Nanobody substitutions against a DUF4259 domain-containing protein

Target, a DUF4259 domain-containing protein from Gammaproteobacteria: MGAWGIKTFENDDASDWVCELEDASGTSVIENAFEFEDDYIESPEGSEALAAAEVLLALKGKARDNLPEEVTNWVKSNKELDVTKLIPKAIDSVKKILSEDSELNELWEESDDFDSWFKDVAELVMALENS

Starting nanobody, numbered sequentially along the chain: EVQLQESGGGLVQAGGSLRLSCAASGRTRSLHGRGWFRQAPGKEREFVAEIDLLYDTTYYADSVKGRFTISRDNAKNTVYLQMNSLKPEDTAVYYCAAGILAGEPYDYWGQGTQVTVSS

Structure prediction before any mutation:
């Protein structure tokens, strides 16, 4: 699938989801990103969940580096949303993306970049846990 | 399926040494938390040692610091617990465990190996 780096927004699926976020008000687009069709998370769903988790951190005032400008602008316009109740679901979702029940994990495991990708996502879990 | 198999337990005199092995099989590359726990008869299972394979860092229970060392051999997908200066209080069933992240609850457990330290 179209990825040009290991970071959360460095792929086509995340970029497409950002377009969806830009048109949204409230938290429903973020909430839906943590709703998976099956126990096995397909890579587009995984990429969207990682992007949504980054947005949650940004709304909590703890954004990680290198957010797309569109995400930064959306967060600025939506700062008053209280997303504290979504954090536990985001943590569970991101942990599942790191597991064998995840196509992203399976695909990255085949590459030389697996350890870098895994560390980046593990740091997202830690950031969520400390938010 | 992920399976963990302990080996190396047995009977040893106080002051002696044993090395436990935990061989992992299956899809284990994502299992970066690896640890050892123990349970003595009539007691709750307690943490012994952990290695974080992602950052190559180790953690130990206070009761074993300086005496036990956790290590790994990635080629064999195996973690070890070197137990030196053993005491009768170390007598327990030792379990290896694995999970996605160190410091989090572990999802996979071995069946355990008995270590008995005689005086």
């Amino acid at each position: 699938m179209g990825a040009w780096g290991i970071k959360t927004f460095e792929n086509d699926d995340a970029s497409d989801w950002v377009c969806e976020l830009e048109d949204a008000s409230g938290t429903s687009v973020i909430e839906n990103a943590f709703e998976f069709e099956d126990d096995y998370i397909e890579s587009p769903e995984g990429s969207e969940a990682l992007a949504a988790a980054e947005v949650l951190l940004a709304l909590k005032g703890k954004a990680r580096d290198n957010l797309p400008e569109e995400v930064t602008n959306w967060v600025k316009s939506n700062k008053e949303l209280d997303v504290t109740k979504l954090i536990p679901k985001a943590i569970d979702s991101v942990k599942k993306i790191l597991s064998e029940d995840s196509e992203l994990n399976e695909l990255w495991e085949e590459s030389d970049d697996f350890d870098s990708w895994f560390k980046d996502v593990a740091e997202l879990v830690m950031a969520l846990e400390n938010s | 399926e992920v399976q963990l198999q302990e080996s190396g337990g047995g009977l040893v005199q106080a002051g002696g040494s044993l090395r436990l092995s935990c061989a992992a099989s299956g899809r284990t590359r994502s299992l970066h938390g690896r640890g050892w726990f123990r349970q003595a008869p009539g007691k709750e299972r307690e943490f012994v040692a952990e290695i974080d394979l992602l950052y190559d860092t180790t953690y130990y229970a206070d009761s074993v610091k300086g005496r036990f060392t956790i290590s790994r051999d990635n080629a064999k997908n195996t973690v070890y617990l070197q137990m030196n200066s053993l005491k009768p209080e170390d007598t327990a069933v030792y379990y290896c465990a694995a999970g996605i992240l160190a410091g989090e609850p572990y999802d996979y457990w071995g069946q355990g190996t008995q270590v008995t330290v005689s005086s």

All structures and binding outcomes here are predictions, with no experimental measurements behind them.

The first candidate carried Tyr55Phe in CDR2, and its predicted affinity stayed about level. Tyrosine had rested against target Lys119, while phenylalanine also reached Glu123 and Met126. The wider contact brought no clear benefit, and the starting design remained the baseline.

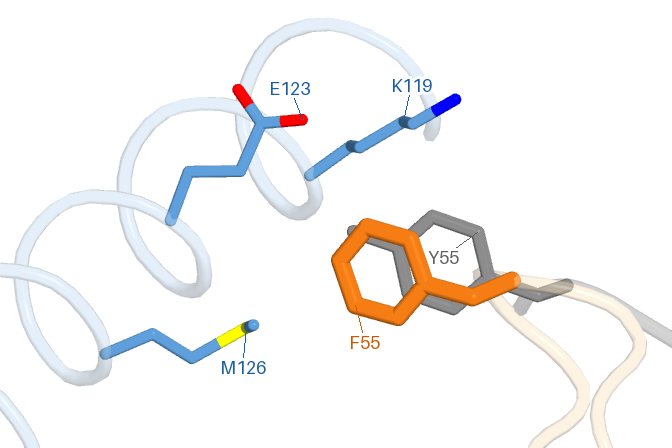
Tyr55Phe beside target Lys119, Glu123 and Met126, with the old side chain gray, the new one orange and target residues blue. Each close-up shows one of several predicted models, with close polar atoms joined by dashes; a bond that most other predictions lack is treated as absent in the text.

The model suggested that Leu101Trp in CDR3 hindered recognition of the target. Leucine had nestled against target Leu98 and Val125, whereas the tryptophan variant could not be placed reliably. The indole may have been too bulky for this hydrophobic patch, and leucine was retained.

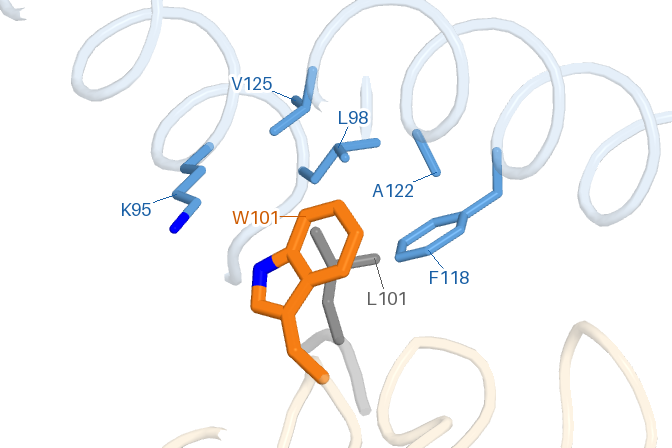
Leu101Trp among target Lys95, Leu98, Phe118, Ala122 and Val125.

There was reason to expect that Glu104Asn in CDR3 made binding neither stronger nor weaker. A salt bridge to target Lys95 became a hydrogen bond, but a negative charge near target Glu129 also disappeared. Lost attraction and relieved repulsion plausibly cancelled, and the baseline stood.

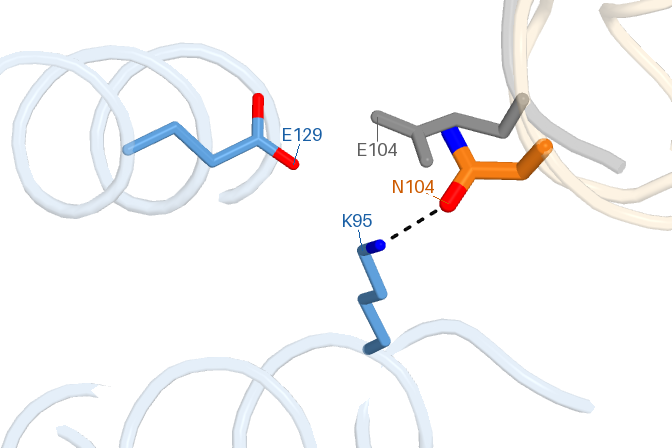
Glu104Asn with target Lys95 and Glu129.

Note on Leu31Tyr in CDR1: predicted binding went up. Leucine had made no lasting contact, while tyrosine lay against Glu100 in a target loop. Elsewhere, binder Glu1 gained a backbone hydrogen bond to that glutamate, and binder Arg29 gained a salt bridge to target Asp115. The ring may have helped seat CDR1 on this acidic surface. This candidate became the baseline.

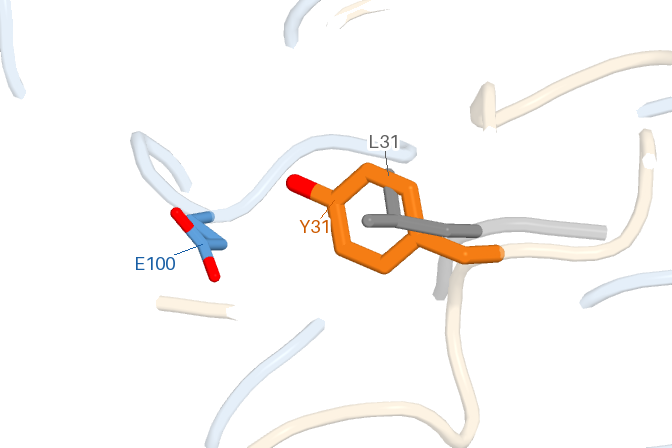
Leu31Tyr beside target Glu100.

In terms of modelled binding, Gly33Ala in CDR1 left the nanobody on par with the baseline. Neither residue engaged the target consistently, so the added methyl group apparently had little to act on. The substitution was not adopted here.

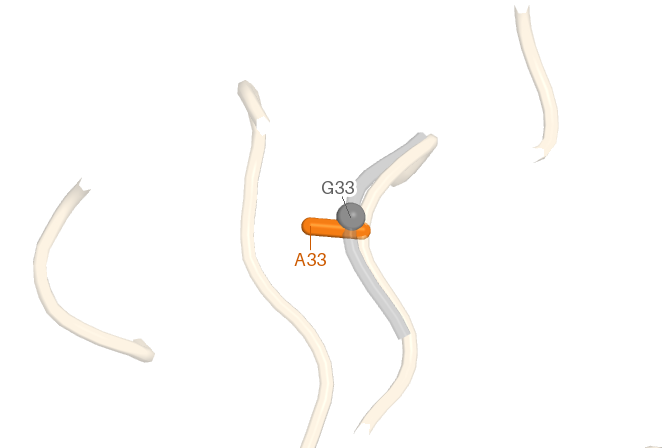
Gly33Ala, with no target residue close enough to be drawn.

Next, His32Ile/Gly33Ala/Tyr55Phe was examined, and computed binding was enhanced. In CDR1, Ile32 touched target Phe118 as histidine had, and Ala33 still had no regular partner. Binder Phe55 kept the tyrosine's contacts with target Lys119 and Met126 and added Ala122 and Glu123. Binder Leu54 and Leu101 also picked up contacts with target Asp115 and Val125, respectively. A snugger fit along the helix seemed likely. Gly33Ala and Tyr55Phe had each been neutral on earlier baselines, but His32Ile had not been tried alone, so no single substitution could be credited. All three were carried forward.

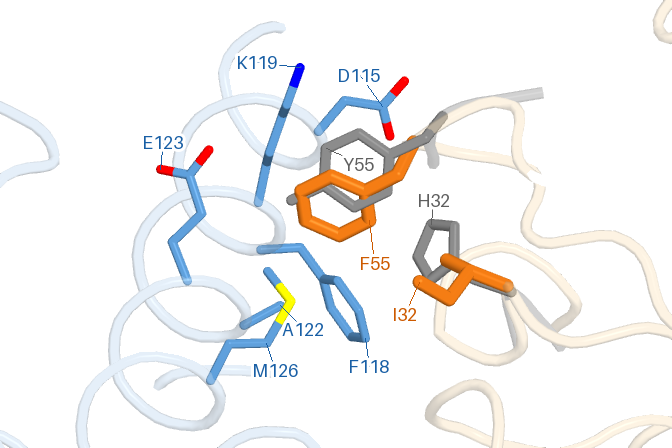
Tyr55Phe and His32Ile with target Asp115, Phe118, Lys119, Ala122, Glu123 and Met126.

With Arg29Leu in CDR1, affinity was predicted to fall sharply. Leucine still leaned on target Glu109 and Phe114, but it could supply neither arginine's hydrogen bond to the Glu109 backbone nor its salt bridge with Asp115. Nonpolar contact alone appeared insufficient, and arginine stayed.

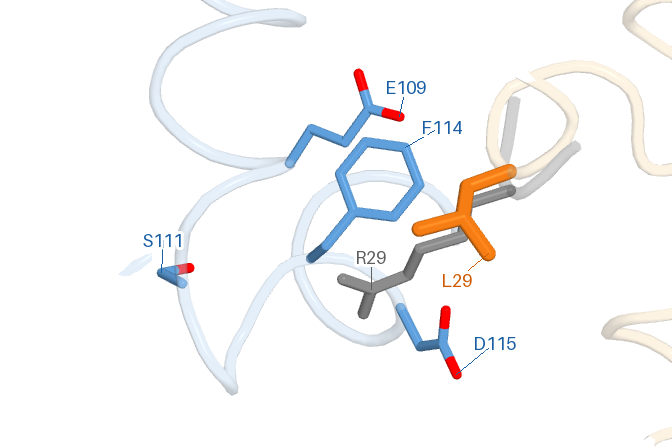
Arg29Leu near target Glu109, Ser111, Phe114 and Asp115.

Modelling suggested that Arg27Tyr in CDR1 impaired recognition. Tyrosine preserved the contacts with target Glu100 and Glu109 and the hydrogen bond to Asn105, but the salt bridge with Glu109 gave way to a hydrogen bond. Binder Ser30 gained a hydrogen bond to the backbone of target Leu98, which apparently could not offset the missing positive charge. The candidate was set aside.

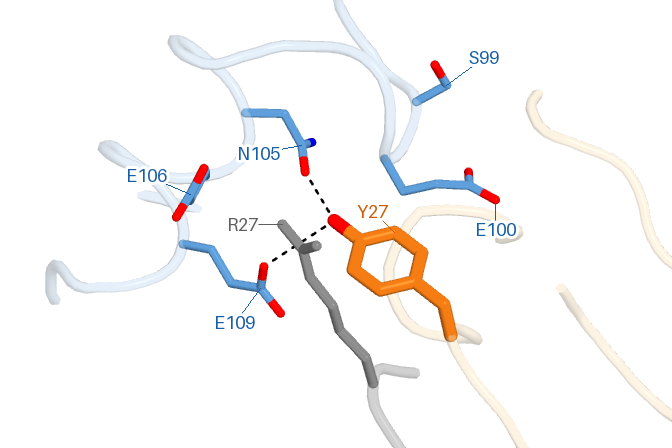
Arg27Tyr near target Ser99, Glu100, Asn105, Glu106 and Glu109.

There were grounds to expect that Arg29Lys/Ser30Asp/Leu101Ile made binding much weaker. No dependable bound arrangement emerged, so the new contacts were unknown. Aspartate put a negative charge where serine had hydrogen-bonded to target Asn105, lysine lacked arginine's guanidinium group, and isoleucine changed the shape offered to target Leu98, Ala122 and Val125. Any of these could have contributed, and none was kept.

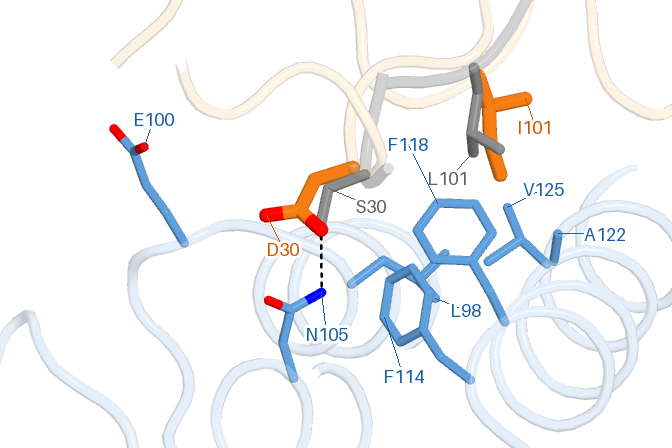
Leu101Ile and Ser30Asp with target residues including Leu98, Asn105, Ala122 and Val125.

Note on Ser30Tyr/Phe55Ile/Leu101Arg: computed binding went down steeply. This candidate also lacked a trustworthy placement. It enlarged the small residue facing target Asn105, removed the ring lying along the target helix, and introduced a charge where leucine had met a hydrophobic patch. Their effects could not be separated, and the baseline was unchanged.

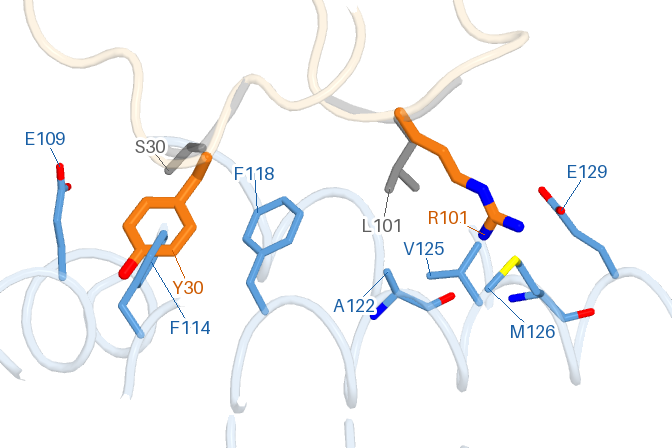
Ser30Tyr and Leu101Arg laid onto the baseline's pose, with target residues including Glu109, Phe114, Val125 and Glu129.

For predicted binding, Arg29Phe made the nanobody far inferior to the baseline. The ring maintained contact with target Glu109 and Phe114 but, like leucine, gave up the backbone hydrogen bond and the Asp115 salt bridge. Binder Arg27 also lost its hydrogen bond to target Asn105 and its packing and salt bridge with Glu109, suggesting that the disturbance spread along CDR1. The substitution was dropped.

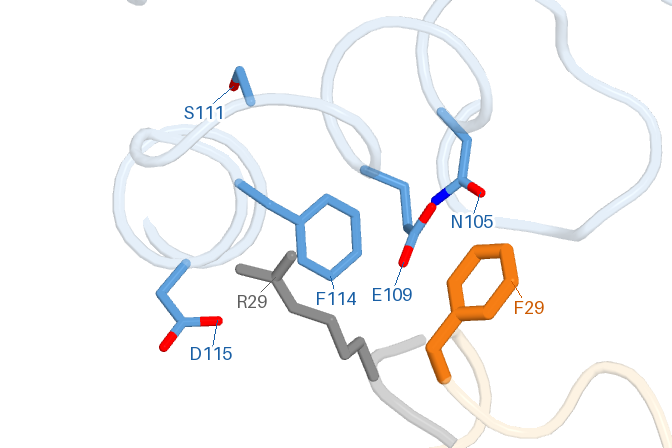
Arg29Phe near target Asn105, Glu109, Ser111, Phe114 and Asp115.

When Leu54Phe/Ile100Val/Leu101Phe was examined, modelled binding was greatly diminished. In CDR2, Phe54 met the same target residues as leucine, namely Asp115, Phe118 and Lys119. In CDR3, the shorter Val100 no longer reached target Phe118, and Phe101 lost target Leu98. Poorer hydrophobic packing by CDR3 was a plausible cause, though no substitution was isolated. The baseline was retained.

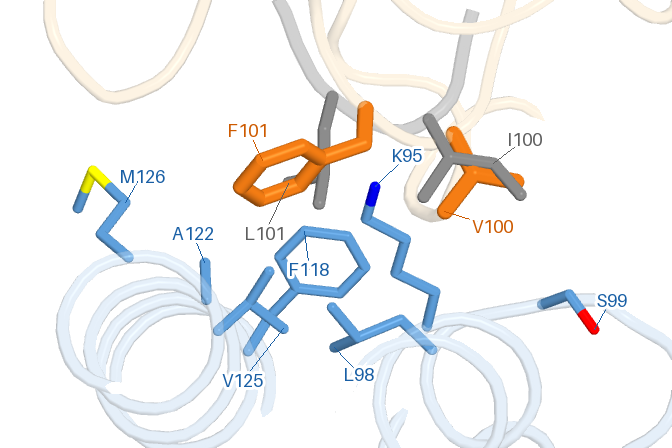
Leu101Phe and Ile100Val with target residues including Leu98, Ser99, Phe118, Ala122 and Val125.

With Ile100Leu, expected affinity stayed about the same. Leucine reproduced isoleucine's contacts with target Leu98, Ser99 and Phe118, suggesting that the site tolerated different branching in a side chain of equal size. Isoleucine remained in the baseline.

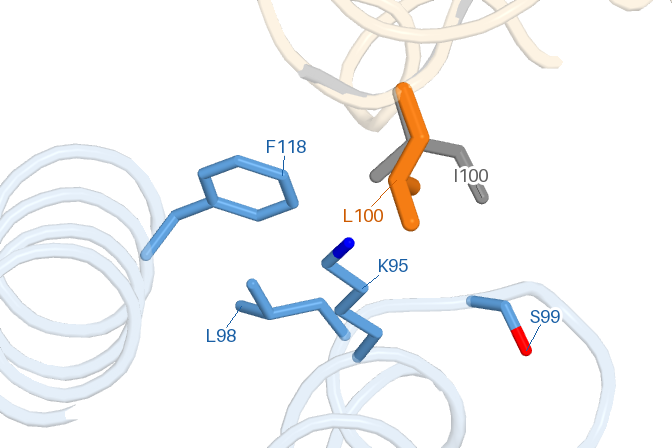
Ile100Leu among target Lys95, Leu98, Ser99 and Phe118.

The model indicated that Ile32Leu hindered recognition. Both isomers touched target Phe118, but binder Leu54 lost contact with target Asp115, and binder Phe55 with target Ala122. Whether those CDR2 changes caused the decline was unclear. Leucine was not adopted.

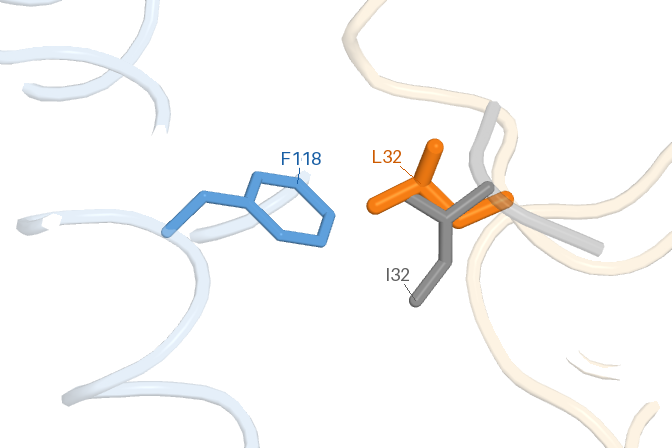
Ile32Leu beside target Phe118.

There was reason to expect that Tyr31Glu made binding far weaker. Tyrosine had both rested on target Glu100 and hydrogen-bonded to it, whereas glutamate held no persistent contact. Loss of the ring, compounded by repulsion between carboxylates, was the likely explanation. Binder Arg27 gained a salt bridge to target Glu100, but this did not compensate, and tyrosine stayed.

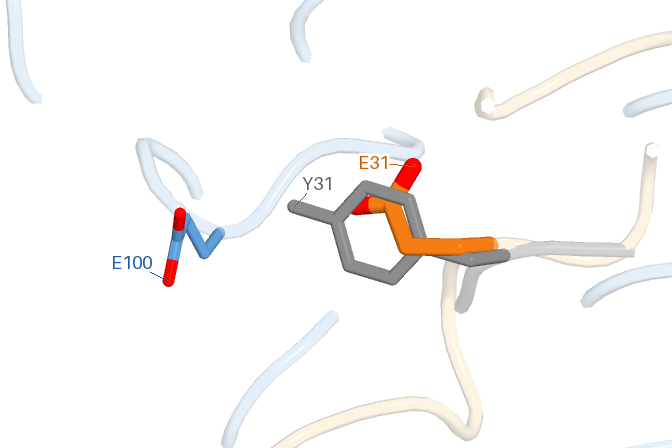
Tyr31Glu beside target Glu100.

Note on Arg29Gln: predicted binding went down. Glutamine stayed against target Glu109 and Phe114 without the backbone hydrogen bond or the Asp115 salt bridge. The decline was smaller than with leucine or phenylalanine, perhaps because a polar amide suited the acidic surroundings better. Arginine was again retained.

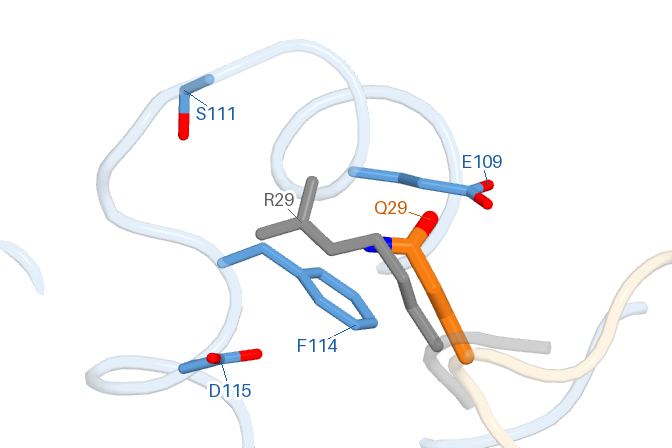
Arg29Gln near target Glu109, Ser111, Phe114 and Asp115.

In terms of computed binding, Ile32Gly made the nanobody superior to the baseline. Glycine gave up the contact with target Phe118, while binder Arg27 gained a salt bridge to target Glu100. Binder Leu54 and Phe55 lost the same contacts as with Ile32Leu, so those losses could not explain the opposite outcomes. Glycine's backbone freedom may have let CDR1 settle more favorably, but the contacts did not establish this. The substitution was kept.

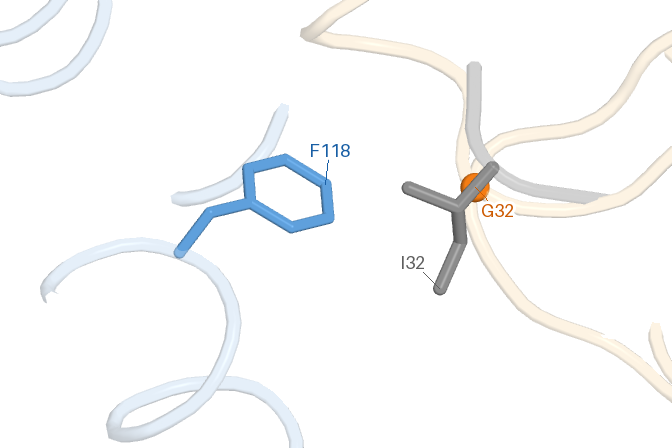
Ile32Gly beside target Phe118.

That candidate was the best overall, carrying Leu31Tyr/His32Gly/Gly33Ala/Tyr55Phe relative to the start. It was predicted to bind far better than the starting nanobody, and its interface was modelled with confidence.

Final nanobody: EVQLQESGGGLVQAGGSLRLSCAASGRTRSYGARGWFRQAPGKEREFVAEIDLLFDTTYYADSVKGRFTISRDNAKNTVYLQMNSLKPEDTAVYYCAAGILAGEPYDYWGQGTQVTVSS

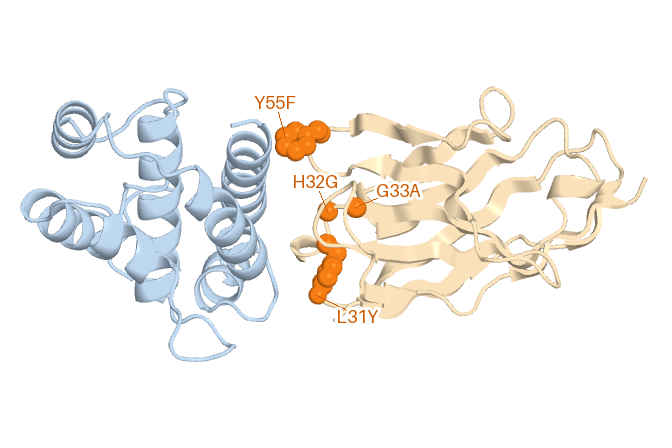
The whole final complex, with the target pale blue, the binder pale orange and side chains that differ from the start as orange spheres.

Taken together, the predictions favored positive charge and hydrogen-bond donors in CDR1, facing the target's acidic surface. Binder Arg29 linked target Asp115 to the Glu109 backbone while resting on Phe114, and every replacement tried alone lowered expected affinity. Binder Arg27 paired with target Glu100 and Glu109, binder Ser30 hydrogen-bonded to target Asn105, and binder Tyr31 offered a ring and a hydrogen bond to target Glu100. Position 32 fared best as glycine and needed no direct contact.

Along the target's helices, the predictions favored medium-sized aliphatic side chains in the binder: leucine at 54 against target Phe118, isoleucine or leucine at 100 against target Ser99 and Phe118, and leucine at 101 against target Leu98, Ala122 and Val125. Binder Phe55 covered target Lys119, Glu123 and Met126, though alone it only matched tyrosine, and either glutamate or asparagine at 104 served target Lys95. The predictions argued against removing either CDR1 arginine at the interface, placing an acid at 31 or putting tryptophan at 101. Shortening 100, replacing Ser30 and making other changes at 101 also looked unfavorable, though that evidence came only from combined substitutions.